# Fitting a helical minibinder to an Aha1-like domain

The target is an Activator of Hsp90 ATPase homologue 1/2-like C-terminal domain-containing protein from Rhodobacterales, and the binder is a helical miniprotein of 70 residues.

Target sequence: MTAPIATFRLTRTIAAPQDRLWHLLTDAKSREIWGAPSDDAVLVLETTDLREGGHERHRCGPADNPEFTVDTHWYHIDTPTRACFTETITAGGQRFGVSLVTYVLAPDGPSTNLTVDVAVASMTGEDMQDDFQSGWTSGLDRLDRLIRSGELA

Starting binder sequence: GEKERRKKLRKKLKKNKKKFEKGEKEAEKALKEEYGEDADLTPSEIFKAMGIDAQFALFRILILERALAN

Predicted complex (target, then binder):
């Protein structure tokens, strides 16, 4: 059985200065606000170590029972411009997806151009491109909306 | 178009809900065979006993529900 690898790129112009967008993207606690896969789901920070070689862990899933685990490992951090990390998603002790994610930020006047590149490897044999792309799209759309609405301090 | 995209998403959601429900029932049955028909099983215990395909189906359900809510 061969695990498929899929890649996708998302681009956004976000109405925030680069340093602020960088913080919202890389701060593990801030990720709880925009990174959950749905409105009825949560992302709950357990550990964080924001440095090259550092490891973070969140629990993820329905609010009453977030049984997925998301493990982040930072490979490259060039503050406030680019980062590279892996994410491993585990359910019930079994890994089902590993992704490599790159952020690139560039200023655009009072806004920031964000590029997110993702490569995802399936551990279940199923194609996960649509799933991961939809999840990242929803998360970035939420972040953008919260910034535009002024709800993020 | 957008109408066709949403129809595809609803079909995928329905498929994954069925997969999750089947996995949940199979896990509950297996746990009761091991620990007795009257075992007091928690949702967490049932989820952890499910096969990886059914666990991933829940992950998909969450993503698909958000995509359809927009």

In the starting design, helix 3 makes most of the contact. Its Ile52, Phe56, Phe59, Leu58 and Leu62 cover a largely nonpolar surface that includes the target's Pro37, Pro62, Phe68, Ile89 and Phe96, while its Arg60 and Arg66 add polar interactions. Helix 2 places Ser44 and Phe47 beside the target's Glu67, and helix 1 offers Lys12 and Lys19 to the target's Asp131 and Glu126.

All structures and binding effects here are computed, not measured, and may be mistaken. Each step swaps binder residues in the template, the best design up to that point.

## Along the face of helix 3

The first step puts phenylalanine in place of Arg60 and glutamate in place of Arg66, and the variant underperforms in silico. Arg60 forms salt bridges with the target's Glu126 and Asp131, and Arg66 hydrogen-bonds to the backbone of its Ala36. Neither replacement can donate such bonds from its side chain. The model cannot place the variant reliably, and neither swap can be singled out.

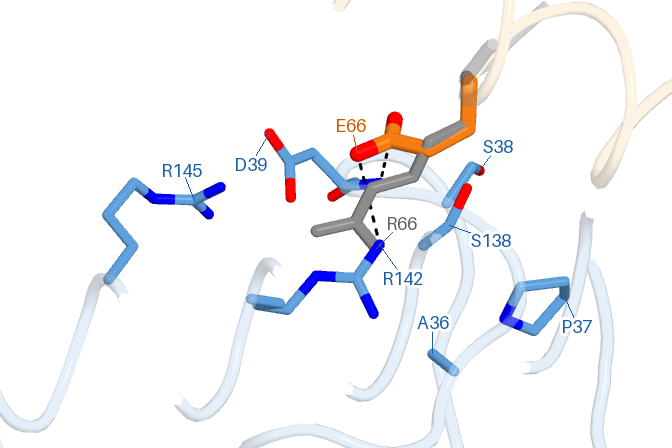
Glutamate in place of Arg66 near the target's Ala36, Pro37 and Arg142, with the old side chain gray, the new one orange and target residues blue. These views use one predicted model apiece and draw its polar contacts as dashes; a bond that most other predictions lack is treated as absent in the text.

Tryptophan in place of Leu58 is predicted to impair binding. The leucine rests against the target's Pro62 and Phe68, whereas the variant has no dependable docking position. A rigid double ring may be too bulky for this spot.

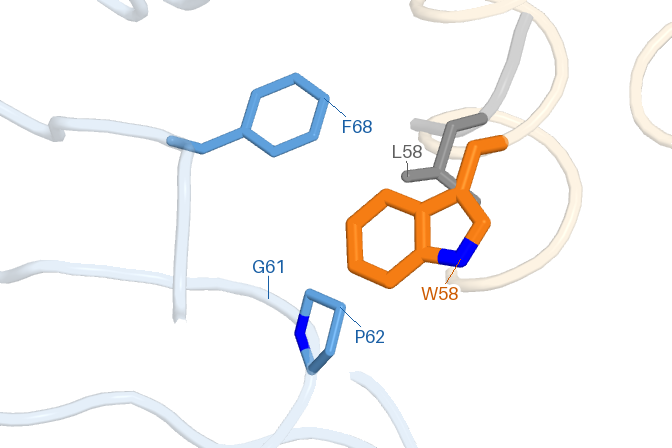
Tryptophan in place of Leu58, with the target's Gly61, Pro62 and Phe68.

With proline in place of Ser44 and arginine in place of Phe59, the design is far less likely to bind, by the model. Proline lacks the hydroxyl with which Ser44 can bond to the target's Glu67. Arginine brings a charge to where Phe59 meets the target's nonpolar Phe68, Ile89 and Phe96. Either could be costly, but the variant's placement is too uncertain to tell.

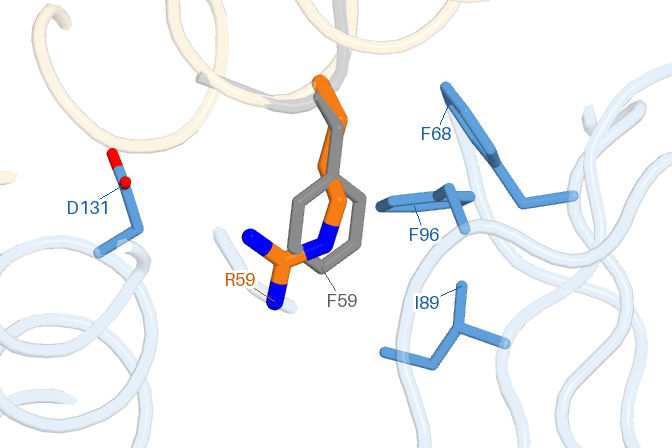
Arginine in place of Phe59, overlaid on the earlier design's pose, with the target's Phe68, Ile89, Phe96 and Asp131.

## Around the target's Phe96 and Asp131

Glutamate in place of Pro43, together with tryptophan in place of Phe56, is expected to enhance affinity. Phe56 touches the target's Phe96, Met128 and Asp131. Trp56 keeps these, extends to Phe68, Ile89 and Phe132, and hydrogen-bonds to Asp131, which phenylalanine cannot do without a ring NH.

Pro43 only grazes the target's Asn65, and Glu43 lies near the like-charged Asp64, so tryptophan is the more plausible source of the gain, although it is not tested alone. Elsewhere, the binder's Lys12 loses its salt bridge and Arg66 gains a hydrogen bond to the target's Ser138. Both swaps enter the template.

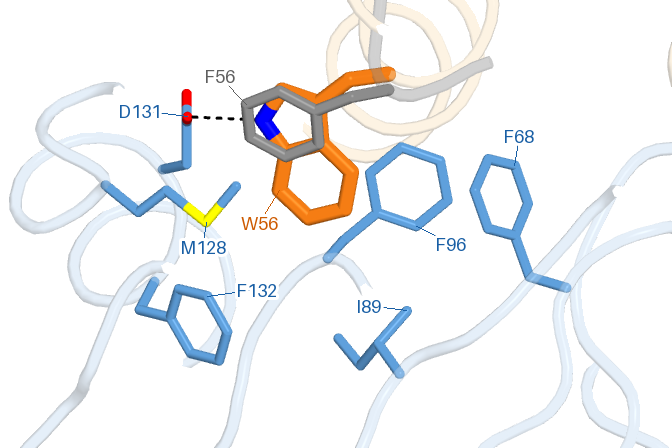
Tryptophan in place of Phe56 among the target's Phe68, Ile89, Phe96, Met128, Asp131 and Phe132.

Combining phenylalanine in place of Leu58 with glutamine in place of Arg60 gives a much poorer predicted binder. No trustworthy complex emerges. A ring again replaces the leucine beside the target's Pro62 and Phe68, and neutral glutamine cannot form salt bridges with its Glu126 and Asp131. Both are reasonable suspects.

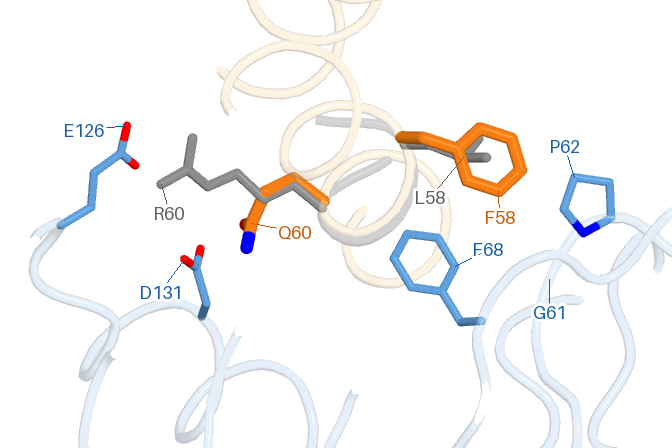
Phenylalanine in place of Leu58 and glutamine in place of Arg60, overlaid on the earlier pose, near the target's Pro62, Phe68, Glu126 and Asp131.

## The loops at the target's Pro37 and Pro62

Isoleucine in place of Arg66 is expected to reduce affinity. In the template, the arginine hydrogen-bonds to the target's Ser138 and to the backbone at Gly35, Pro37 and Gly135. Isoleucine still touches Pro37 and Ser138, but the hydrogen bonds disappear. The site appears to reward a long donor that can reach exposed carbonyls.

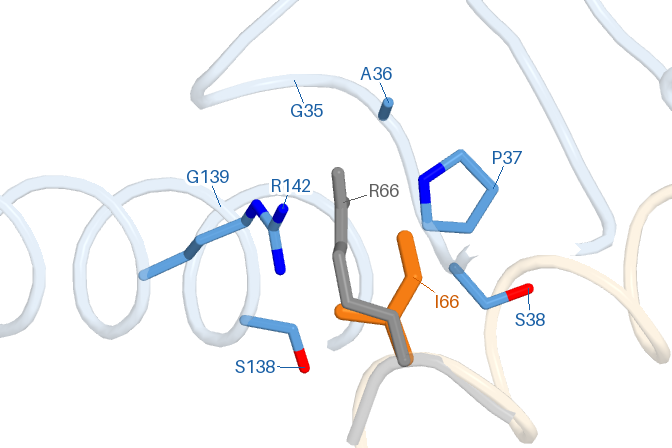
Isoleucine in place of Arg66, with the target's Gly35, Pro37, Ser138 and Arg142.

A step with aspartate in place of Glu43 and histidine in place of Leu58 underperforms by a wide margin in silico. Asp43 sits clear of the target, no longer near its Asp64. His58 meets the target's Pro62 and Phe68 just as leucine does, while the binder's Trp56 loses touch with Phe68. These changes hardly explain so large a drop, though a polar ring may suit that nonpolar surface poorly.

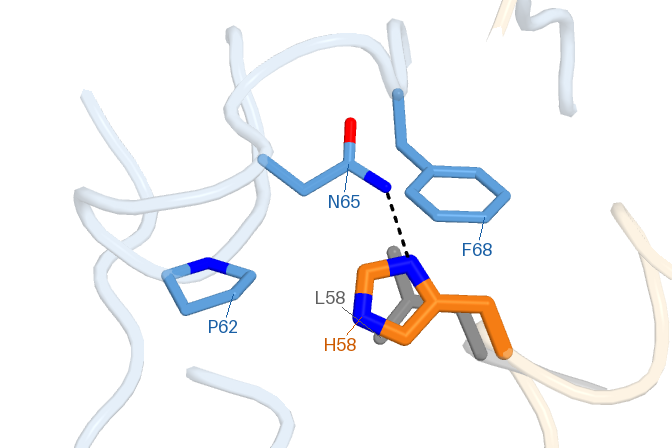
Histidine in place of Leu58, with the target's Pro62, Asn65 and Phe68.

Histidine in place of Phe47, paired with methionine in place of Leu62, is predicted to impair binding severely. Phe47 lies against the target's Glu67, Phe68 and Ala91, but His47 merely brushes Asp64 and Asn65. The whole binder shifts, and position 62 moves from the target's Pro37 and Gly61 to Asp40, Ala41 and Pro62. The binder's Lys12, Lys19 and Arg66 find new salt bridges, but Ser44 loses its hydrogen bond. The added ion pairs apparently cannot compensate for the disturbed fit.

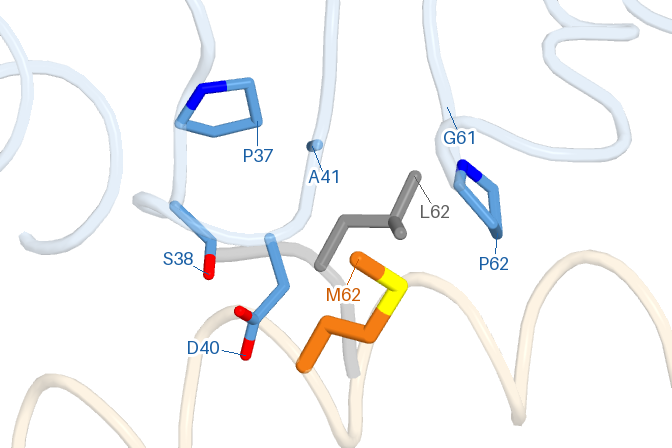
Methionine in place of Leu62, with the target's Pro37, Asp40, Ala41, Gly61 and Pro62.

Tyrosine in place of Phe59, with methionine in place of Leu62, leaves predicted binding about unchanged. Tyr59 touches the target's Phe68 and Ile89 as phenylalanine does, and its hydroxyl finds no partner. Met62 keeps the target's Pro37 and Gly61 and adds Phe68. Methionine can thus be accommodated, which points to His47 as the likelier problem in the previous step. The template stays as it is.

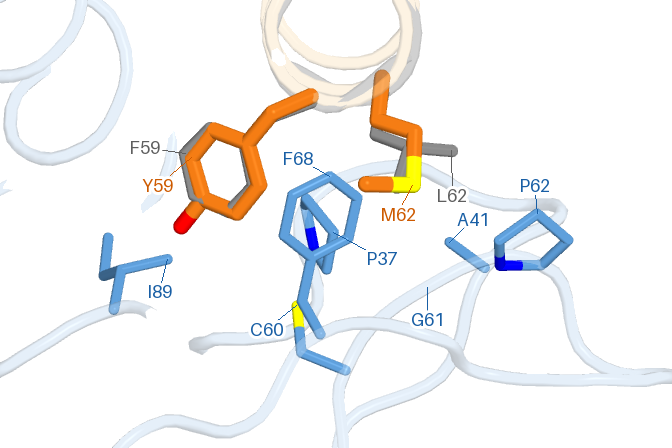
Tyrosine in place of Phe59 and methionine in place of Leu62, near the target's Pro37, Gly61, Phe68 and Ile89.

## Beside the target's Ala91, Gln94 and Phe68

With tyrosine in place of Phe47 and arginine in place of Ile52, the design is less likely to bind, by the model. Tyr47 retains the target's Glu67 and Ala91 but loses Phe68. Arg52 keeps isoleucine's contacts with the target's Gln94 and Phe96, gives up Thr124, and hydrogen-bonds to the backbone of Arg95. That new bond does not rescue the pair.

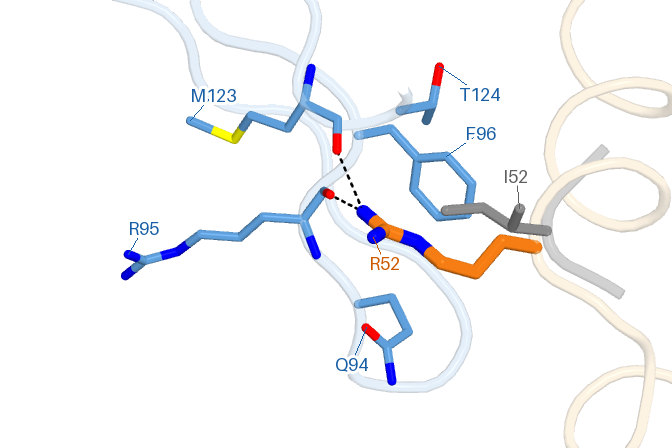
Arginine in place of Ile52, with the target's Gln94, Arg95, Phe96 and Thr124.

Lysine in place of Ile52 and methionine in place of Leu62 together make a better predicted binder. Of the target's Gln94, Phe96 and Thr124, Lys52 touches only the first in this model. Met62 adds the target's Ala41 and Phe68 to Pro37 and Gly61, and the binder's Arg66 gains a hydrogen bond to the backbone of the target's Trp34. Flexible methionine may fill its space more fully than branched leucine, but its earlier pairings bring no gain, so the credit belongs to the combination. Both swaps are carried forward.

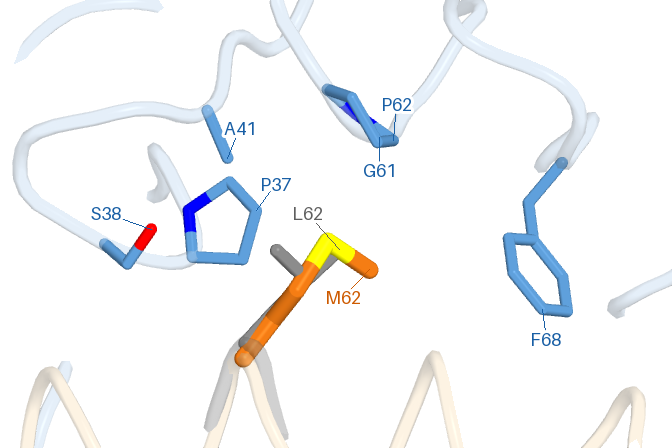
Methionine in place of Leu62, with the target's Pro37, Ala41, Gly61 and Phe68.

Tyrosine in place of Phe47, now on its own, underperforms in silico. Once more the ring keeps the target's Glu67 and Ala91 and loses Phe68, and the binder's Met62 also slips off the target's Ala41. The hydroxyl probably displaces the ring while earning no hydrogen bond. This swap could account for the earlier loss alongside Arg52.

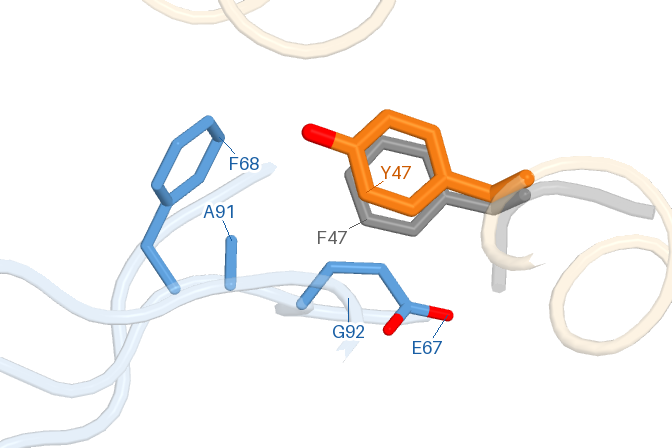
Tyrosine in place of Phe47, with the target's Glu67, Phe68, Ala91 and Gly92.

Tryptophan in place of Phe59 is predicted to improve binding. The larger ring keeps the target's Phe68 and Ile89 and reaches its Cys60 and Val70, which suggests that it fills nonpolar space left open by both phenylalanine and tyrosine. The gain comes even though the binder's Arg60 loses its salt bridge to the target's Glu126, and Arg66 its bond to Trp34. Trp59 joins the template.

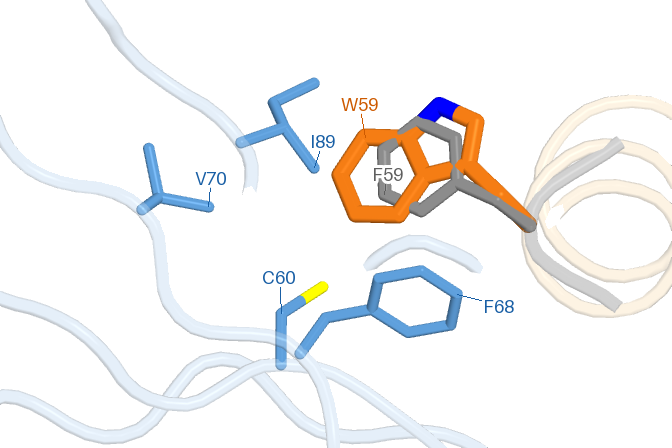
Tryptophan in place of Phe59, with the target's Cys60, Phe68, Val70 and Ile89.

## The polar rim and the nonpolar center

Asparagine in place of Glu43, with lysine in place of Arg66, yields a poorer predicted binder. Asn43 removes the like-charge pairing with the target's Asp64 and only skims Glu67. Lys66 bonds to the target's backbone at Trp34 and Ala36, but lacks arginine's bonds to Gly35, Gly135 and Ser138 and lies near the positive Arg142. The binder's Arg60 regains the target's Glu126, while Trp59 loses Val70. Lysine's compact amine may be unable to span what arginine's broad guanidinium does, though Asn43 could contribute to the loss.

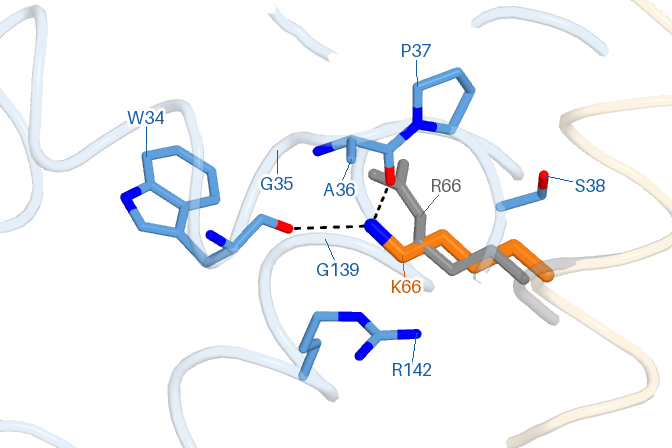
Lysine in place of Arg66, with the target's Trp34, Gly35, Ala36, Pro37 and Arg142.

Glutamate in place of Trp59 is expected to reduce affinity sharply. Contact with the target's Cys60, Val70 and Ile89 vanishes, leaving only Phe68. The swap probably costs twice, by vacating a nonpolar space and by bringing an unpaired charge into it.

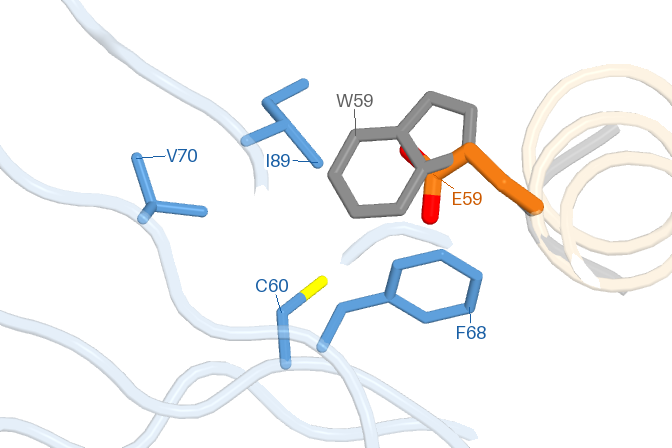
Glutamate in place of Trp59, with the target's Cys60, Phe68, Val70 and Ile89.

Arginine in place of Lys12 makes no appreciable difference in silico. By now this helix 1 lysine has no lasting contact, and arginine only just reaches the target's Asp131 and Ser134. The position seems too peripheral for a conservative swap to matter, and the template keeps lysine.

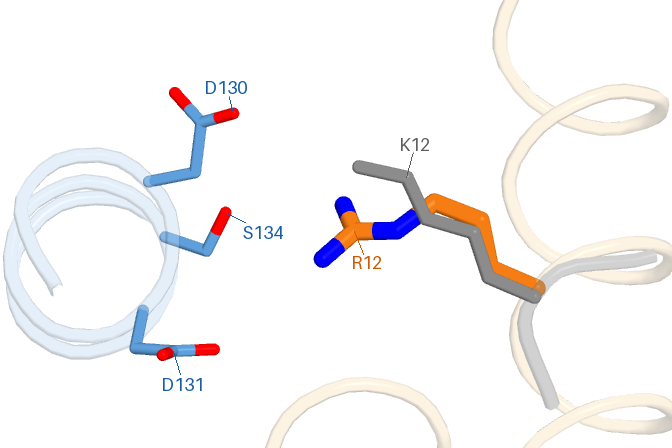
Arginine in place of Lys12, with the target's Asp130, Asp131 and Ser134.

## What the surface favors

The best design carries Glu43, Lys52, Trp56, Trp59 and Met62. It is a far better predicted binder than the starting design, and its interface is modelled with confidence.

Final binder sequence: GEKERRKKLRKKLKKNKKKFEKGEKEAEKALKEEYGEDADLTESEIFKAMGKDAQWALWRIMILERALAN

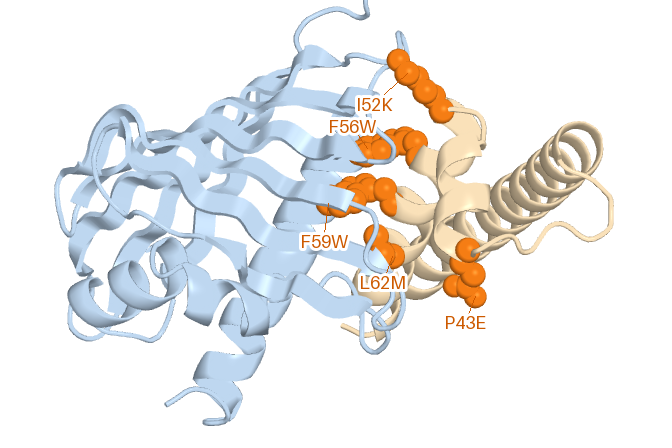
The final complex, with the target pale blue, the binder pale orange and the side chains that differ from the start as orange spheres.

The predictions favor large aromatic side chains at the center of helix 3. The binder's Trp59 covers the target's Cys60, Phe68, Val70 and Ile89, while Trp56 spans Phe68 to Phe132 and hydrogen-bonds to Asp131. Around them, the model prefers an unmodified phenylalanine at binder position 47 and leucine at 58. Met62 and Lys52 are favored as a pair, and in the final complex the lysine lies along the target's Gln94, Phe96 and Thr124.

At the rim, the predictions favor keeping the binder's Arg66 for the target's backbone and Ser138. Arg60, paired with the target's Asp131, and Ser44, bonded to its Glu67, also look worth keeping, although neither is changed alone. Evidence for the binder's Glu43 is indirect, and position 12 takes lysine or arginine. The changes to avoid, by the model, are charge at 59, rings at 58, polar rings at 47, and anything at 66 that gives up arginine's network of hydrogen bonds.